User: What surface does this antibody Fv cover on its target, a YgiT-type zinc finger protein from Glaciimonas?

Target: MSCDACNGIQQRNRKGQGHAKLTPIGEPVKVRNMGQPAVIMTHYVCEDCGTKWQHEDDKRDAYAGWSIEI

Starting Fv: VH: EVQLVESGGGLVQPGGSLRLSCAASGFTLSTADIHWVRQAPGKGLEWVARIWPLKSDTRYADSVKGRFTISADTSKNTAYLQMNSLRAEDTAVYYCAKYDFDDWEERMDVWGQGTLVTVSS VL: DIQMTQSPSSLSASVGDRVTITCRASQDVSSYVINKLAWYQQKPGKAPKLLIYWADNLESGVPSRFSGSGSGTDFTLTISSLQPEDFATYYCQQDDELPYTFGQGTKVEIK

Structure prediction before any mutation:
């Protein structure tokens, strides 16, 4: 069950905001699909509800940004 | 050595057409974006167009939309800027620039020497 | 479109001076922690040369007297000790969203 702060995250928006209780898990990871520019992926966990998030920094994809890891 | 060499500039009358070439060497054109950036005499830099050759995705500044067409021929490792309906305000040095897809950073790291386009009666 | 405003438009300085140039974006040019902001040097008759990318990363081969700082909308290029070869025009540029836009330039002249 996601907390109210996590439910407020605008997914599928590259400029979407996270929230203060998201704690990074490890270092940013550069991901490259064949023949495409690398994107920067950062993984997080919410301190309050334990939801695992990832953030994709990809300025070529307006629908990048926050998404829930499953 | 990574290089870009522009060619095709010159003097043209208003309403005329010109095609610029941007020959790439030292890298494969399909692995980067190619941008055209222009600079009017004594003025600053203005972005004109971009092609993402892998996706055939093109983008244009509002000032040139409908008049300019950016393209790439990967077999010749060359990008082009077709300029139609030229106006006096299109007079500028035209640079092509490589927008690198480096795993760590994206940036305009390599520029050509520029080619002058003069639009005058 | 993101408008980029540089200050000052020109400055005069002596060799050895610390030079500071500012750049303001009309909207945030960052994505999370990465500021999509570059600085270029241009000498007369030459193509622009990349100095700084992502606001504070020095391009390979650029002297360490050049540095960048700032975030979001406000950015600074600093030359810690001006050298004779640094007299040029400097441009900031955002590459967060197309059209990529440049500041109007700052001309650095010898006093």
């Amino acid at each position: 069950m996601s907390c109210d702060a996590c439910n407020g995250i605008q997914q599928r928006n590259r400029k979407g905001q996270g929230h203060a209780k998201l704690t990074p898990i490890g270092e940013p990871v550069k991901v490259r699909n064949m023949g495409q520019p690398a994107v920067i992926m950062t993984h997080y966990v919410c301190e309050d509800c334990g939801t695992k998030w990832q953030h994709e920094d990809d300025k070529r994809d307006a629908y990048a940004g926050w998404s829930i890891e499953i | 050595e990574v290089q870009l060499v522009e060619s095709g500039g010159g003097l043209v009358q208003p309403g005329g057409s010109l095609r610029l070439s941007c020959a790439a060497s030292g890298f494969t054109l399909s692995t980067a974006d190619i941008h055209w950036v222009r600079q009017a005499p004594g003025k600053g830099l203005e972005w004109v167009a971009r092609i993402w050759p892998l996706k055939s995705d093109t983008r244009y500044a509002d000032s040139v939309k409908g008049r300019f067409t950016i393209s790439a021929d990967t077999s010749k490792n060359t990008a082009y800027l077709q300029m139609n309906s030229l106006r006096a305000e299109d007079t500028a040095v035209y640079y092509c620039a490589k927008y690198d897809f480096d795993d760590w950073e994206e940036r305009m790291d390599v520029w050509g020497q520029g080619t002058l386009v003069t639009v005058s009666s | 479109d993101i408008q980029m405003t540089q200050s000052p438009s020109s400055l005069s300085a002596s060799v050895g001076d610390r030079v500071t140039i500012t750049c303001r974006a009309s909207q945030d040019v960052s994505s999370y922690v990465i500021n999509k902001l570059a600085w270029y040097q241009q000498k007369p008759g030459k193509a622009p040369k990349l100095l700084i990318y992502w606001a504070d990363n020095l391009e390979s081969g650029v002297p360490s007297r050049f540095s960048g700082s700032g975030s979001g909308t406000d950015f600074t290029l600093t030359i810690s000790s001006l050298q004779p070869e640094d007299f040029a025009t400097y441009y900031c540029q955002q590459d967060d969203e197309l059209p990529y836009t440049f500041g109007q330039g700052t001309k650095v002249e010898i006093k």

Advisor: It covers basic loop residues, including Arg14, Lys15, Arg32, Lys59 and Arg60, along with Pro37 and a strand surface bearing Tyr44, His55, Asp57 and Trp66. Every structure and binding outcome here is computed, not measured.

HC and LC mark the binder's heavy and light chains, each numbered sequentially; residues without a chain label belong to the target. Each trial is compared with the template, the best design so far.

User: What does HC D33N/K55Y do to affinity?

Advisor: It lowers predicted affinity sharply. In the template, HC Asp33 forms a salt bridge with Arg60, while HC Lys55 only grazes Gln36. Asparagine removes that negative charge, but the variant has no reliable pose, so the cause is uncertain.

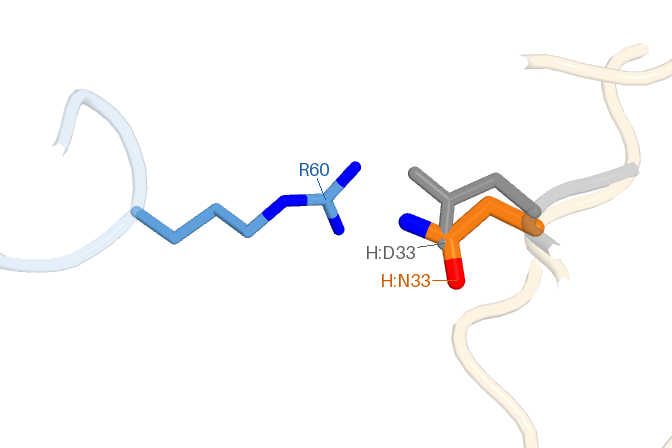
HC D33N near Arg60, overlaid on the earlier pose, with the old side chain gray, the new one orange and target residues blue, as in all close-ups. These views use one predicted model apiece and draw its polar contacts as dashes; the discussion ignores those that don't recur across predictions.

User: Following HC D33E with LC V33I, how does the binder compare?

Advisor: It is predicted to bind better and becomes the template. The longer glutamate keeps the Arg60 salt bridge. In CDR-L1, where valine made no lasting contact, isoleucine reaches Pro28 and Thr42. That added nonpolar packing plausibly helps, though neither mutation is tested alone.

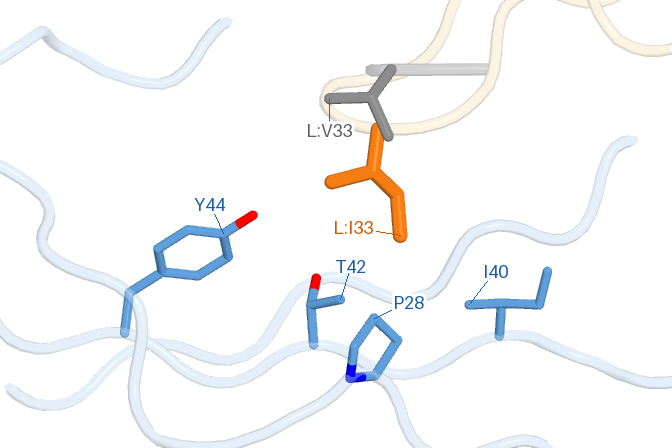
LC V33I with Pro28, Ile40, Thr42 and Tyr44.

User: What's the outcome of LC D96W/Y100Q?

Advisor: A predicted reduction. Tryptophan lies against Arg14 and Lys15 but cannot replace the aspartate's salt bridges to them. Glutamine loses the tyrosine's hydrogen bond to Lys59, and HC Glu106 also loses its pairing with that lysine.

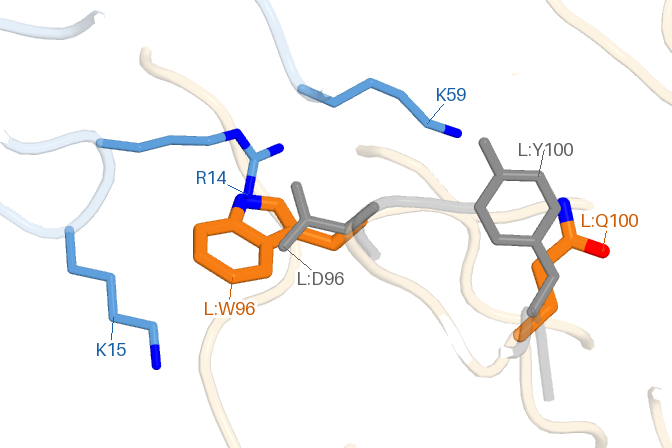
LC D96W/Y100Q with Arg14, Lys15 and Lys59.

User: Is HC D103Q with LC Y32L an improvement?

Advisor: Yes, a predicted improvement, and both mutations carry forward. LC Tyr32 was hydrogen-bonded to the Gly18 backbone and rested on Gly18 and Trp66. Leucine instead nestles against Tyr44, His55 and Trp66, a ring-lined patch that may suit a compact nonpolar group. HC 103 only brushes Arg32 either way.

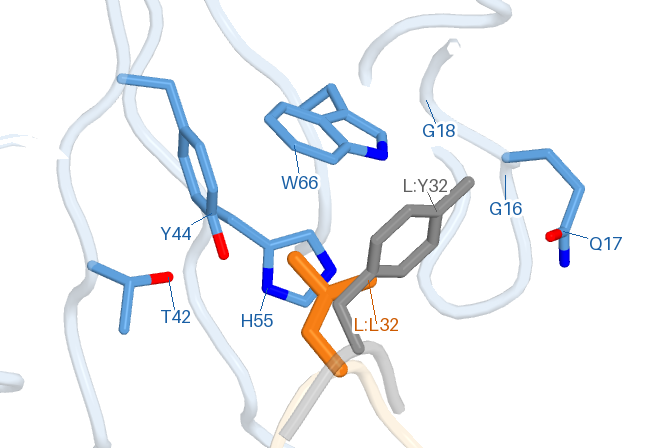
LC Y32L with Gly16, Gln17, Gly18, Thr42, Tyr44, His55 and Trp66.

User: Evaluate LC L32P/K36Y.

Advisor: It is predicted to outperform the template and replaces it. Proline gives up Tyr44 but holds His55 and Trp66, and may stiffen the loop. LC Lys36 paired with Asp57 but sat near the like-charged Arg14. Tyrosine hydrogen-bonds to Asp57 and still lies against Lys59, presumably without that repulsion.

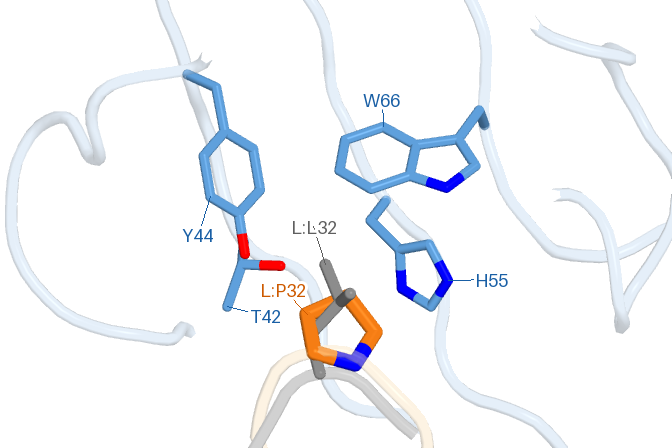
LC L32P with Thr42, Tyr44, His55 and Trp66.

User: Does HC S30T/E33W help or harm?

Advisor: It harms predicted binding. Tryptophan trades the Arg60 salt bridge for packing against that arginine, and threonine loses serine's faint touch on Gly35. Contacts from HC Tyr99 and HC Gln103 also loosen, so the bulky ring may disturb the interface.

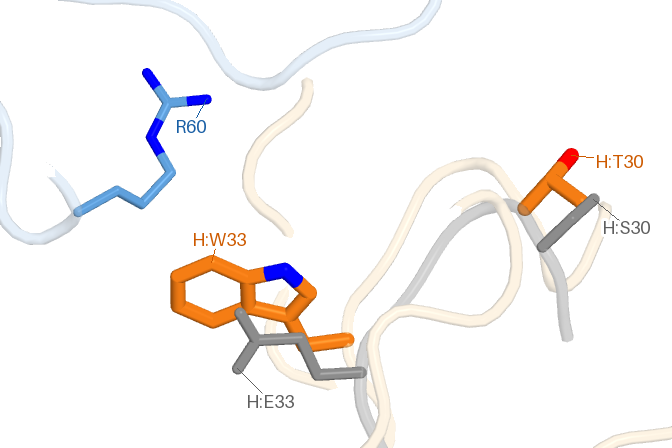
HC S30T/E33W with Arg60.

User: What does LC P32V/D96W do to affinity?

Advisor: The models say it lowers it. Valine keeps proline's contacts with His55 and Trp66, while tryptophan again forfeits the salt bridges to Arg14 and Lys15. LC Glu97 picks up Lys15, apparently without making up the loss.

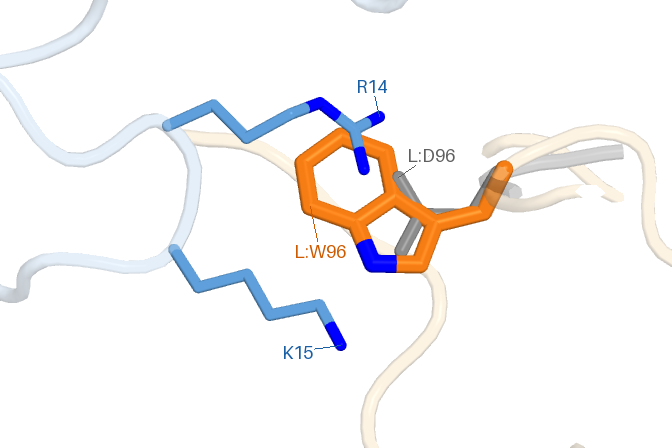
LC D96W with Arg14 and Lys15.

User: How does HC Q103D with LC V29I compare?

Advisor: It is predicted to bind comparably, so the template stays. HC 103 hydrogen-bonds to Arg32 through its backbone, which either residue can do, and LC 29 remains at the fringe of Lys15. This hints that LC Y32L mattered more than HC D103Q earlier.

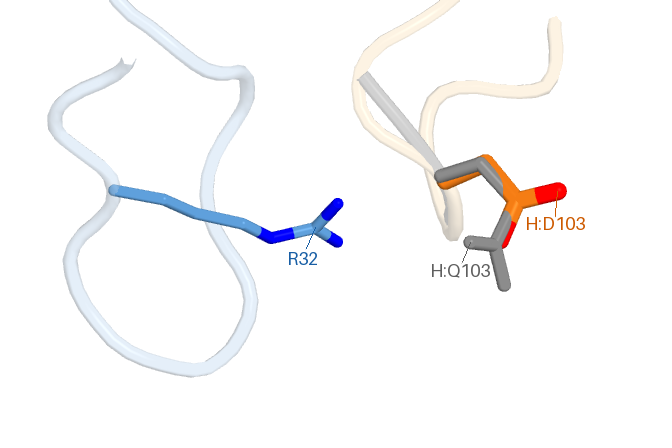
HC Q103D with Arg32.

User: What comes of LC P32R/D95E?

Advisor: Weaker predicted binding. Arginine keeps the His55 and Trp66 contacts and adds a hydrogen bond to Tyr44, but brings positive charge to an already basic target. Glutamate retains the backbone hydrogen bond to Lys59 yet loses aspartate's salt bridge, perhaps because it is too long.

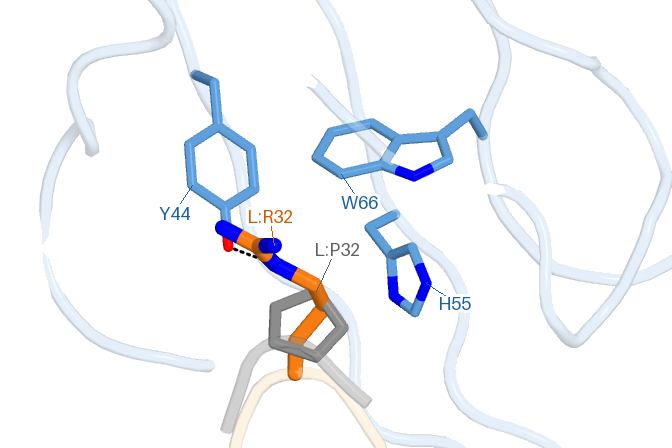
LC P32R with Tyr44, His55 and Trp66.

User: Does HC W104Y with LC D96E improve binding?

Advisor: No, predicted binding is neither better nor worse, and the template stands. Tyrosine covers Lys30 and Ile40 as tryptophan did, and glutamate preserves the salt bridges to Arg14 and Lys15. Both positions keep their basic chemistry of ring or acid.

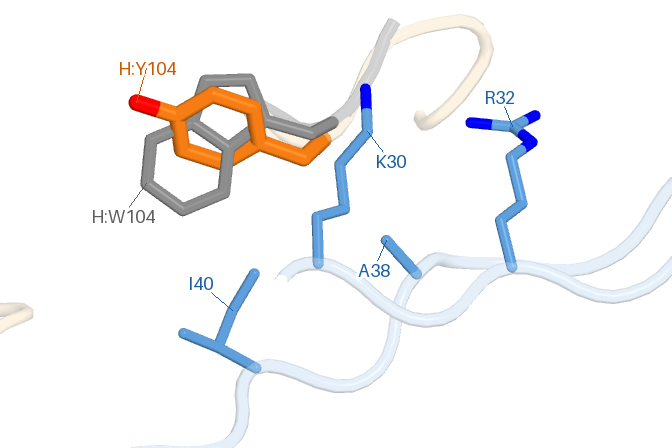
HC W104Y with Lys30, Arg32, Ala38 and Ile40.

User: How do you rate LC P32E/D96G?

Advisor: It is expected to fall far short of the template. Glycine has no side chain to pair with Arg14 and Lys15, and LC Asp95 loses its Lys59 salt bridge too. Glutamate still touches His55 and Trp66, but placing a charge against those rings may add to the cost.

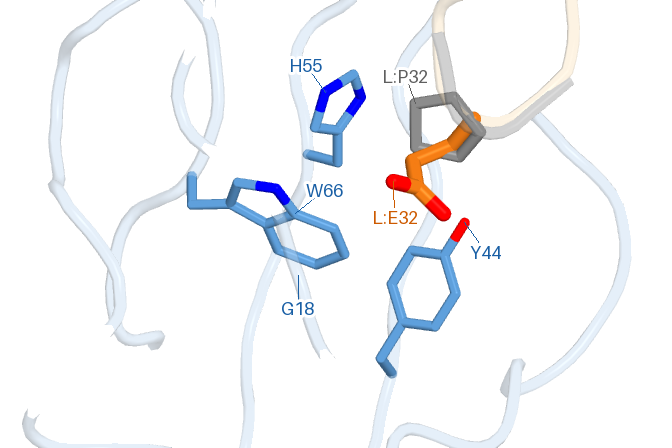
LC P32E with Gly18, Tyr44, His55 and Trp66.

User: Does HC F101Q with LC I34L help or harm?

Advisor: It harms, by prediction. HC Phe101, in CDR-H3, rests on Gln36 and Pro37 while its backbone binds Arg32. Glutamine keeps Pro37, but its backbone bonds to Arg60 instead, and HC 102 and 103 also release Arg32. Leucine's firmer contact with Ile40 seems not to compensate.

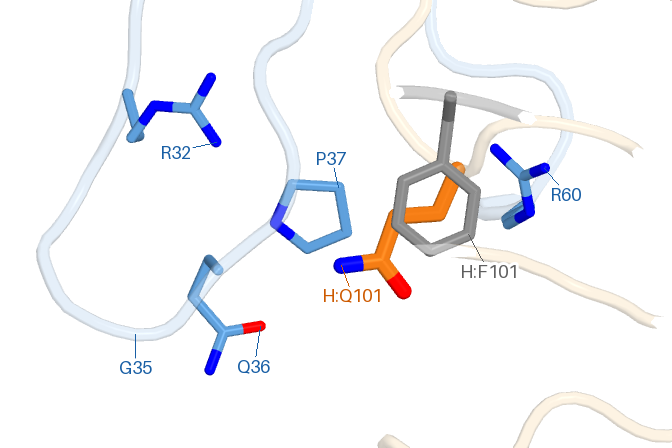
HC F101Q with Arg32, Gly35, Gln36, Pro37 and Arg60.

User: What does HC E33F with LC Y100D do to affinity?

Advisor: Nothing meaningful; predicted affinity holds steady and the template is kept. The Arg60 salt bridge and the tyrosine's hydrogen bond to Lys59 both go, so neither appears indispensable. Phenylalanine settles on Pro37, and HC Trp52 and HC Phe101 gain packing on the same loop, which may offset the losses.

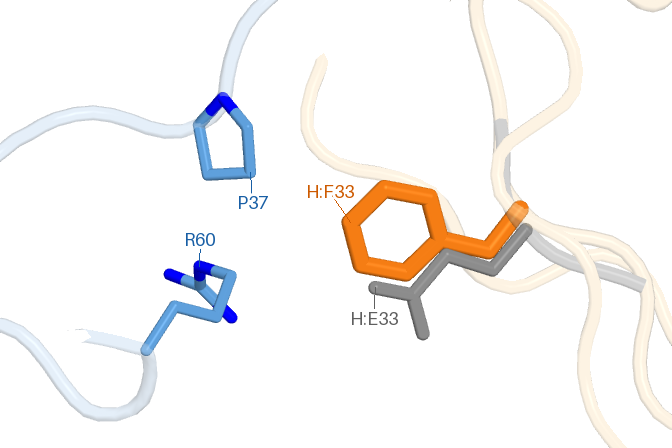
HC E33F with Pro37 and Arg60.

User: And how does the binder compare after HC F101K/E106K?

Advisor: It is predicted to bind far worse. Lysine at HC 101 hardly reaches Pro37, and the backbone hydrogen bonds to Arg32 vanish. At HC 106, lysine finds Asp57 but abandons the salt bridges to Lys59 and Arg60. Added positive charge beside these basic residues is probably costly.

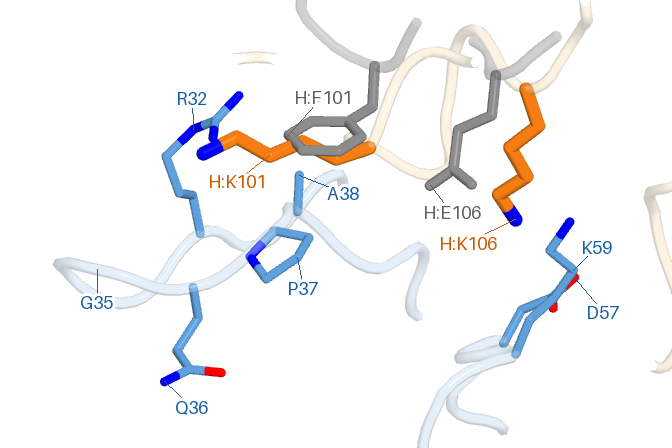
HC F101K/E106K with Arg32, Gly35, Gln36, Pro37, Ala38, Asp57 and Lys59.

User: What's the outcome of HC F101V with LC V29Q?

Advisor: A reduction in modelled binding. The smaller valine keeps Pro37 but loses Gln36 and the backbone bond to Arg32. Glutamine gives up only a marginal contact with Lys15, making the missing ring the likelier cause.

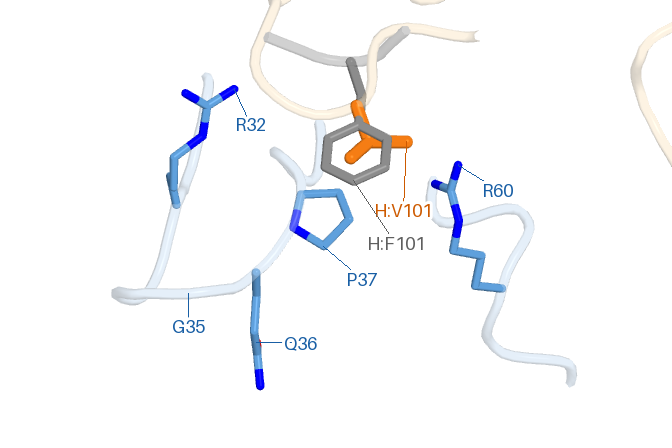
HC F101V with Arg32, Gly35, Gln36, Pro37 and Arg60.

User: Is HC F101I with LC Y36D an improvement?

Advisor: No, a predicted regression. Isoleucine touches Pro37 and Arg60 but loses Gln36 and Arg32, suggesting that a greasy side chain alone is not enough. Aspartate gains a salt bridge to Lys59 but drops tyrosine's hydrogen bond to Asp57, and LC Tyr100 lets go of Lys59.

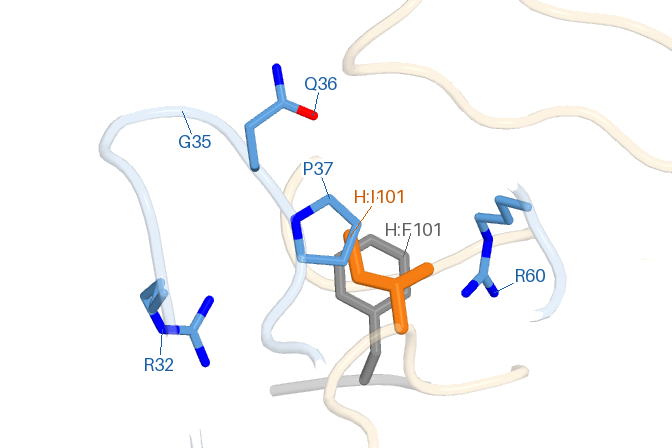
HC F101I with Arg32, Gly35, Gln36, Pro37 and Arg60.

User: Which design is best overall?

Advisor: The one from the fifth trial, carrying HC D33E/D103Q and LC Y32P/V33I/K36Y. It is predicted to bind far better than the start, with moderate confidence in the modelled interface.

Final Fv: VH: EVQLVESGGGLVQPGGSLRLSCAASGFTLSTAEIHWVRQAPGKGLEWVARIWPLKSDTRYADSVKGRFTISADTSKNTAYLQMNSLRAEDTAVYYCAKYDFDQWEERMDVWGQGTLVTVSS VL: DIQMTQSPSSLSASVGDRVTITCRASQDVSSPIINYLAWYQQKPGKAPKLLIYWADNLESGVPSRFSGSGSGTDFTLTISSLQPEDFATYYCQQDDELPYTFGQGTKVEIK

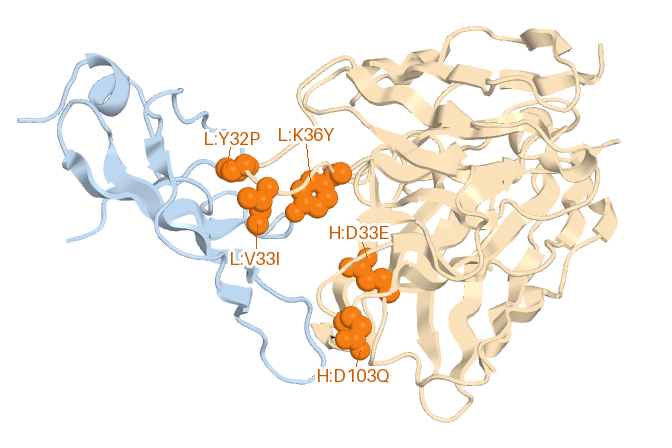
The final complex, with the target pale blue, the binder pale orange and side chains that differ from the start as orange spheres.

User: What does this target want from a binder?

Advisor: The predictions favor acids facing its basic loops: aspartate or glutamate at LC 96 for Arg14 and Lys15, aspartate at LC 95 for Lys59, and glutamate at HC 106 for Lys59 and Arg60. Glutamate at HC 33 also suits Arg60, though phenylalanine appears tolerated.

They also favor close packing: phenylalanine at HC 101 on Gln36 and Pro37, an aromatic at HC 104 over Lys30 and Ile40, proline or leucine at LC 32 against His55 and Trp66, isoleucine at LC 33 by Pro28 and Thr42, and tyrosine at LC 36 between Asp57 and Lys59.

They argue against removing the LC 96 acid, replacing the HC 101 ring with an aliphatic or polar side chain, charging LC 32, putting tryptophan at HC 33, or adding lysine to CDR-H3. Since the mutations come in pairs, each single-position preference remains an inference.